Recognition of a DUF2442 protein by an antibody Fv

The starting design was an antibody Fv set against a DUF2442 domain-containing protein from Bacteroidota. Every structure here was modelled, and every effect on binding was predicted from those models rather than measured.

Target: MSTLDKTSDNKIINKRSKDPFDRLIFEKGLRATEIMVNKKLRTMVVLLNNGIVIKVPIDLYNGLKNATQEQLNKWELISGGVGIHWKSLNEDLSLKGLIKESVMASALNRLEGKTKGELSIF

Starting design: VH: EVQLVESGGGLVQPGGSLRLSCAASGFTVLDDFIHWVRQAPGKGLEWVARIIEEFIWRRYADSVKGRFTISADTSKNTAYLQMNSLRAEDTAVYYCSRTELWYPKGLDVWGQGTLVTVSS VL: DIQMTQSPSSLSASVGDRVTITCRASQDIFEMLAWYQQKPGKAPKLLIYSASSLQSGVPSRFSGSRSGTDFTLTISSLQPEDFATYYCQQYVDVPFTFGQGTKVEIK

Predicted complex (target, then binder):
Amino acid sequence: MSTLDKTSDNKIINKRSKDPFDRLIFEKGLRATEIMVNKKLRTMVVLLNNGIVIKVPIDLYNGLKNATQEQLNKWELISGGVGIHWKSLNEDLSLKGLIKESVMASALNRLEGKTKGELSIF
Amino acid sequence: EVQLVESGGGLVQPGGSLRLSCAASGFTVLDDFIHWVRQAPGKGLEWVARIIEEFIWRRYADSVKGRFTISADTSKNTAYLQMNSLRAEDTAVYYCSRTELWYPKGLDVWGQGTLVTVSS
Amino acid sequence: DIQMTQSPSSLSASVGDRVTITCRASQDIFEMLAWYQQKPGKAPKLLIYSASSLQSGVPSRFSGSRSGTDFTLTISSLQPEDFATYYCQQYVDVPFTFGQGTKVEIK
């Protein structure tokens, strides 16, 4: 069962793959610093403390896509920028989730031929 | 060539108002950050304000909040700094500068500056 | 606000000398640090961005480095045209604060 050997836990470390984005956020301190949202453009821009800029379509999120510009402007950073909260919209977004969505969208655009660029797993 | 040219500086009395202009060429003020940075005589650099017009997003230093307003007119490719309730400590050379949104390099383009003197 | 403490406030050096200017951030700013050169009566000019990246058109004798929250601008062999005041600036979070400056005088 799951609690068979506490001594074994001290001697044998059960190695698990760690999400590398968790390391960036929780060990290296990667954070969102500002959010800019434009309803007419259907776009949210997230600024990171390492100079990376993430562009996200708001239509991906049911809580955001039908909101007014005024509601979209009323965001708060969670835990200093690990997440983003819109109190009146029932929407919380994690920085990790935003990063993963942006990477996936970029890869899909290249695979569909909409943008040029190589894909690499090195 | 990417350029910024400031204008509108001059002598003004305390409590007065002045509008500075920052004309851009070689890029659009719509989708990059435009900043104002000031330097009092014999002093260091102080960041004042930033705008990105595409998102109508404005930020200000605490020393100027409520008195200064940054804006842009994309049809003229020009940013503005409206300065109200001016004080002697606002005396400075005012520079406009740029940061690219998607590949920020600090303040990579600067104008030559315009002098604002606030004196009785 | 993030405070940028720059040292020294001034220095004198001879042509050919190696010059080092330091800047310390009061909190982590990652690599979001720029160095500027300003000559009397002129606008500042970007030298280094992202702590160590050399701006286009800047001579290779200029370099930047980072160790934690400590940043260094180095001029490997000082030239007569390097007489100027140098500023660091963090550009991670508003307000985008500058160091107080370092005046470099040529002997």

Residues are numbered sequentially along each chain; the binder's are labelled VH or VL, and all others are the target's. VH covered the target's strands. VH Phe33, Phe55 and Trp57 gathered around target Met36, VH Arg50 and Arg59 formed salt bridges with target Glu34, and VH Trp102 lay against target Val53 and Lys55. VL Phe30, Met32 and Val92 met the target loop around Asn49 and Asn50.

1. In silico, VL M32H lowered affinity sharply. The CDR-L1 methionine had rested on target Asn50 and Gly51, whereas the histidine variant could not be placed reliably. A rigid ring may have fitted this turn less readily than a flexible chain.

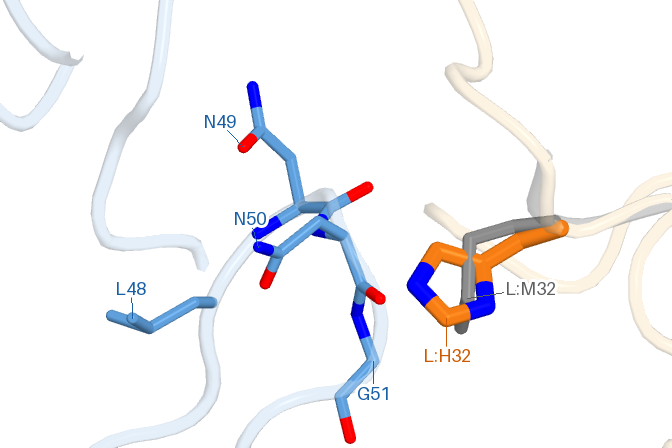
VL M32H laid onto the earlier pose, with the old side chain gray, the new one orange and target Leu48 to Gly51 blue. Each close-up shows one of several predicted models, with close polar atoms joined by dashes; the text follows the consensus of the predictions, so the two can differ.

2. All told, the VH R59G variant was predicted to bind far more weakly than the start. The CDR-H2 arginine had paired with target Glu34, and with glycine no dependable binding mode emerged. Beyond removing a charge, glycine may have loosened the local backbone.

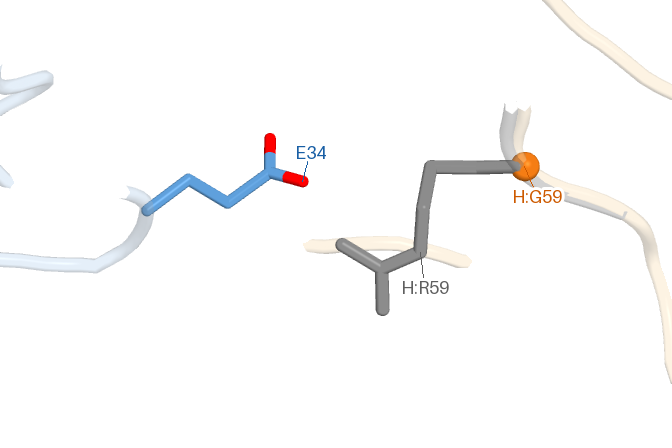
VH R59G superimposed on the earlier pose, beside target Glu34.

3. Versus the starting design, the VL F30W variant was predicted to be the stronger binder, and it became the best design so far. The larger CDR-L1 ring kept its hold on target Lys28, Gly29, Asn49 and Asn50, reached Leu30, and donated a hydrogen bond to the Gly29 backbone, which phenylalanine cannot do. VH Leu101 also met target Val53. Any of these gains may have helped, though none was shown to be necessary.

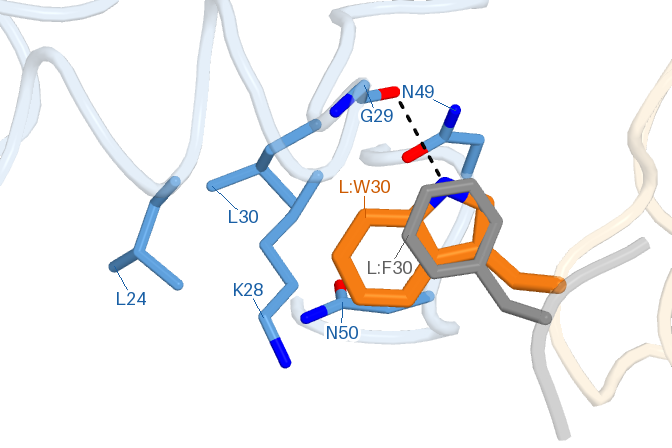
VL F30W among target Lys28, Gly29, Leu30, Asn49 and Asn50.

4. The modelled interaction between the target and the VH P104F variant suffered. The CDR-H3 proline had only grazed target Gly51; phenylalanine pressed against it, while VL Trp30 lost its hydrogen bond. Added bulk, or the loss of proline's constraint on the loop, may have outweighed the closer contact.

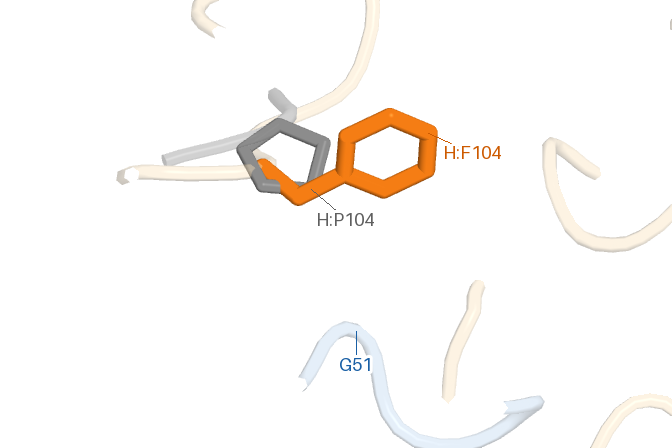
VH P104F next to target Gly51.

5. The computed verdict on VL M32Q + VL D93L was improved binding, and both mutations were carried forward. Glutamine stayed against target Asn50 but left Gly51, and in CDR-L3 leucine settled on target Thr33, which aspartate had scarcely reached. The gain came although VL Trp30 lost its hydrogen bond. Leucine plausibly suited threonine's methyl group, but neither mutation could be credited alone.

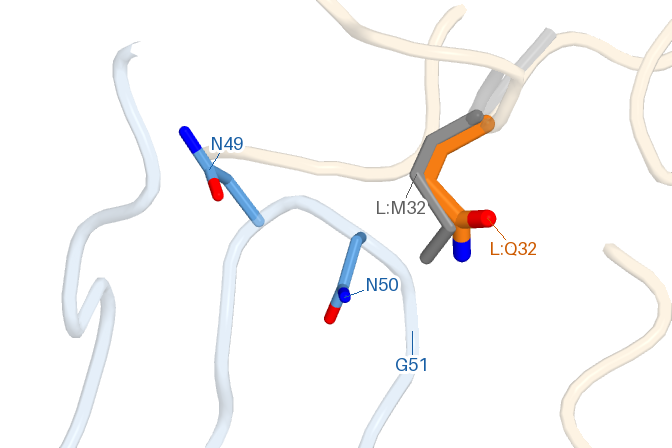
VL M32Q alongside target Asn49, Asn50 and Gly51.

6. Taken together, VH F55I + VL L93Y appeared to disfavor predicted binding strongly. In CDR-H2, phenylalanine had covered target Met36, Val37, Asn38 and Val45, while the VL leucine had lain on target Thr33. The variant found no convincing orientation, so the cause could have been the lost ring, the bulkier tyrosine or both.

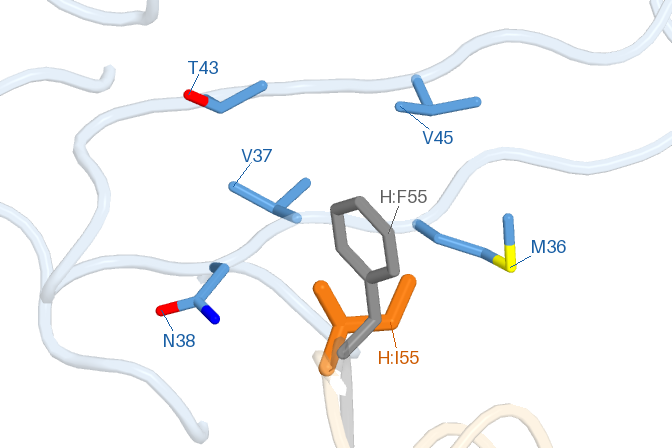
VH F55I laid onto the earlier pose, with target Met36, Val37, Asn38, Thr43 and Val45.

7. In silico, VL W30M left affinity about the same, and tryptophan was retained. Methionine touched only target Asn49, where the indole had spanned two target loops. The contacts did not explain why so much smaller a footprint cost so little.

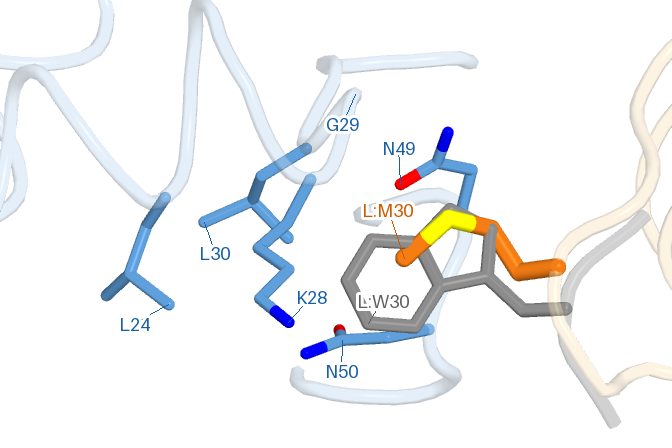
VL W30M with target Lys28, Gly29, Leu30, Asn49 and Asn50.

8. Overall, the VH P104L variant was expected to bind more weakly than the best design so far. Leucine reached both target Gly51 and Val53, where proline had merely brushed Gly51. A second replacement had thus added contact yet fared worse, suggesting that proline's value lay in its compactness or in shaping CDR-H3.

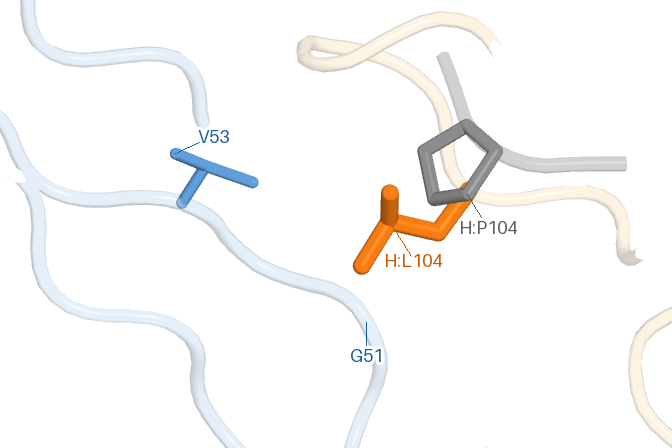
VH P104L near target Gly51 and Val53.

9. Against the best design so far, the VH I52V + VL Q32T variant was modelled as the weaker binder. In CDR-H2, valine kept isoleucine's contact with target Met36. Threonine exchanged glutamine's packing against target Asn50 for a hydrogen bond to the Asn49 backbone. With further packing gained elsewhere, the contacts offered no clear reason for the decline, and neither mutation could be singled out.

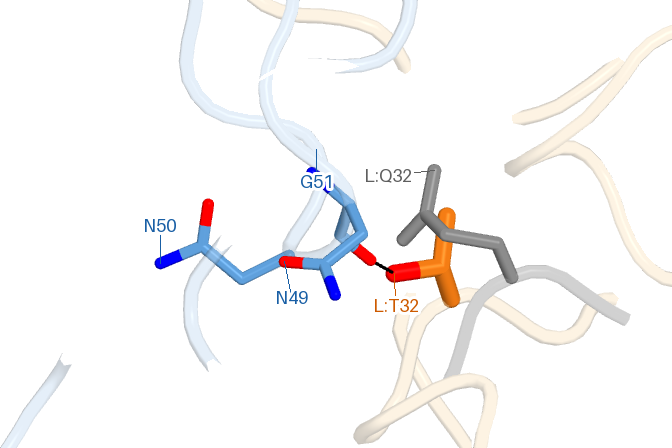
VL Q32T beside target Asn49, Asn50 and Gly51.

10. The predicted interaction between the target and the VH W57Y variant benefited, making it the best design so far. This CDR-H2 tyrosine preserved the hydrogen bond to target Glu34 and the contact with Met36, gave up Asn73 and Trp75, and lay closer against Glu34. VH Phe33 gained target Leu47 and VH Ile56 gained target Gln69, although VH Arg50 lost its salt bridge. The smaller ring may have let its neighbors settle more snugly.

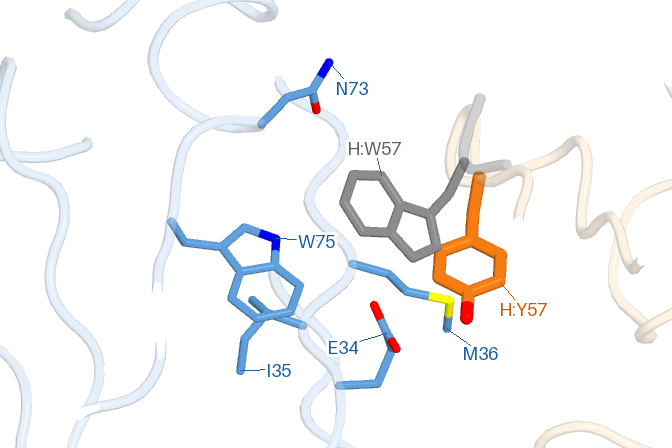
VH W57Y with target Glu34, Met36, Asn73 and Trp75.

11. The computed verdict on VH I56Y + VH W102L was essentially unchanged binding, and neither was kept. In CDR-H2, tyrosine met target Gln69 as isoleucine had. In CDR-H3, leucine only skimmed target Val53, where tryptophan had covered Val53 and Lys55. Either both positions were tolerant, or gains such as VH Leu101 reaching target Met36 offset the loss.

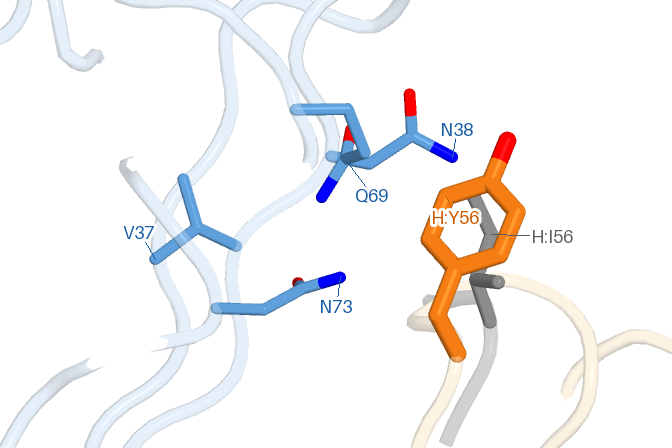
VH I56Y near target Val37, Asn38, Gln69 and Asn73.

12. Taken on its own, VH T99S appeared neutral for predicted binding and was not adopted. Neither side chain at this CDR-H3 position touched the target consistently, which probably explains why losing a methyl group mattered little.

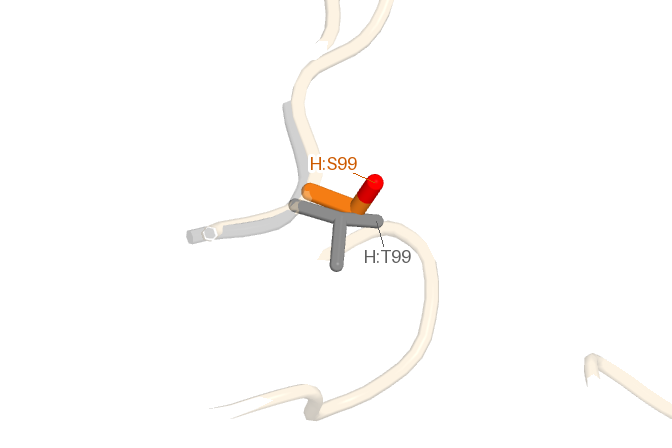
VH T99S, with no target residue near enough to be drawn.

13. In silico, VH F55T + VH R59T lowered affinity. VH Thr55 kept target Met36 but lost Asn38, Thr43 and Val45. VH Thr59 hardly reached target Glu34, whose salt bridge passed to VH Arg50. With that charge still paired, the lost aromatic surface was a plausible cause, though the double mutation could not establish it.

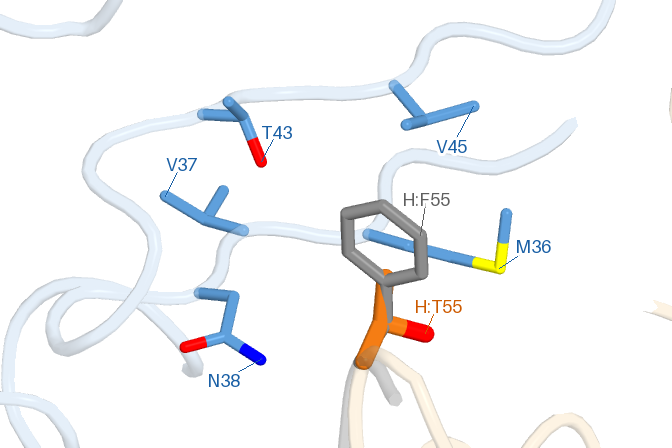
VH F55T facing target Met36, Asn38, Thr43 and Val45.

14. All told, the VH R59V variant was predicted to bind about as well as the best design so far, which stayed in place. Valine surrendered the salt bridge to target Glu34, and VH Arg50 again took it up. Arginine therefore seemed dispensable here, pointing toward VH F55T as the liability in the preceding variant.

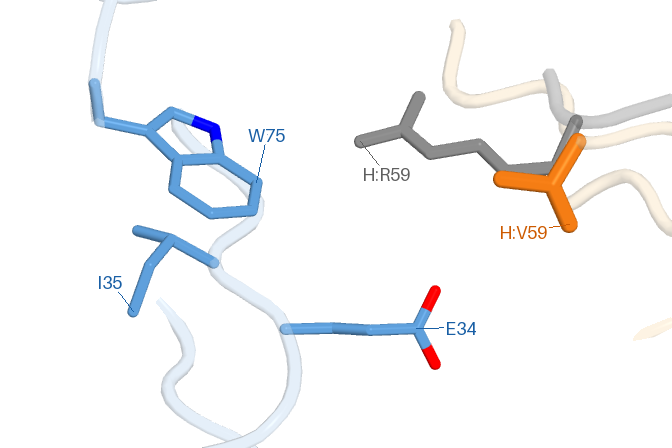
VH R59V with target Glu34, Ile35 and Trp75.

The best design overall carried VH W57Y + VL F30W + VL M32Q + VL D93L. Its interface was modelled with confidence, and it was predicted to bind far better than the start.

Final design: VH: EVQLVESGGGLVQPGGSLRLSCAASGFTVLDDFIHWVRQAPGKGLEWVARIIEEFIYRRYADSVKGRFTISADTSKNTAYLQMNSLRAEDTAVYYCSRTELWYPKGLDVWGQGTLVTVSS VL: DIQMTQSPSSLSASVGDRVTITCRASQDIWEQLAWYQQKPGKAPKLLIYSASSLQSGVPSRFSGSRSGTDFTLTISSLQPEDFATYYCQQYVLVPFTFGQGTKVEIK

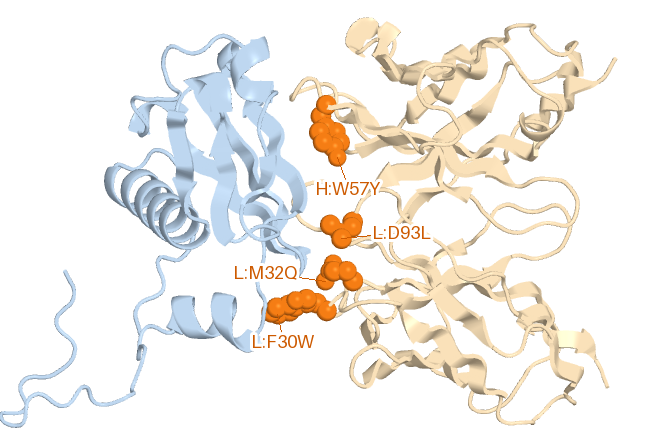
The final complex, with the target pale blue, the binder pale orange and the mutated side chains as orange spheres.

The predictions favored an aromatic and aliphatic cover over target Met36 and the adjoining strand, supplied by VH Phe33, Ile52, Phe55 and Tyr57. Target Glu34 was best served by a hydrogen bond from VH Tyr57 and a nearby arginine, apparently at either VH 59 or VH 50. At the target's loops, tryptophan outperformed phenylalanine at VL 30, though methionine later did about as well, and VL Gln32 was favored jointly with VL Leu93 on target Thr33.

The predictions argued against histidine at VL 32, glycine at VH 59 and bulky replacements for VH Pro104. Shrinking VH Phe55, and shortening VH Ile52 together with VL Gln32, also looked unfavorable, although that evidence came only from double mutations. Extra contact alone was a poor guide to better predicted binding.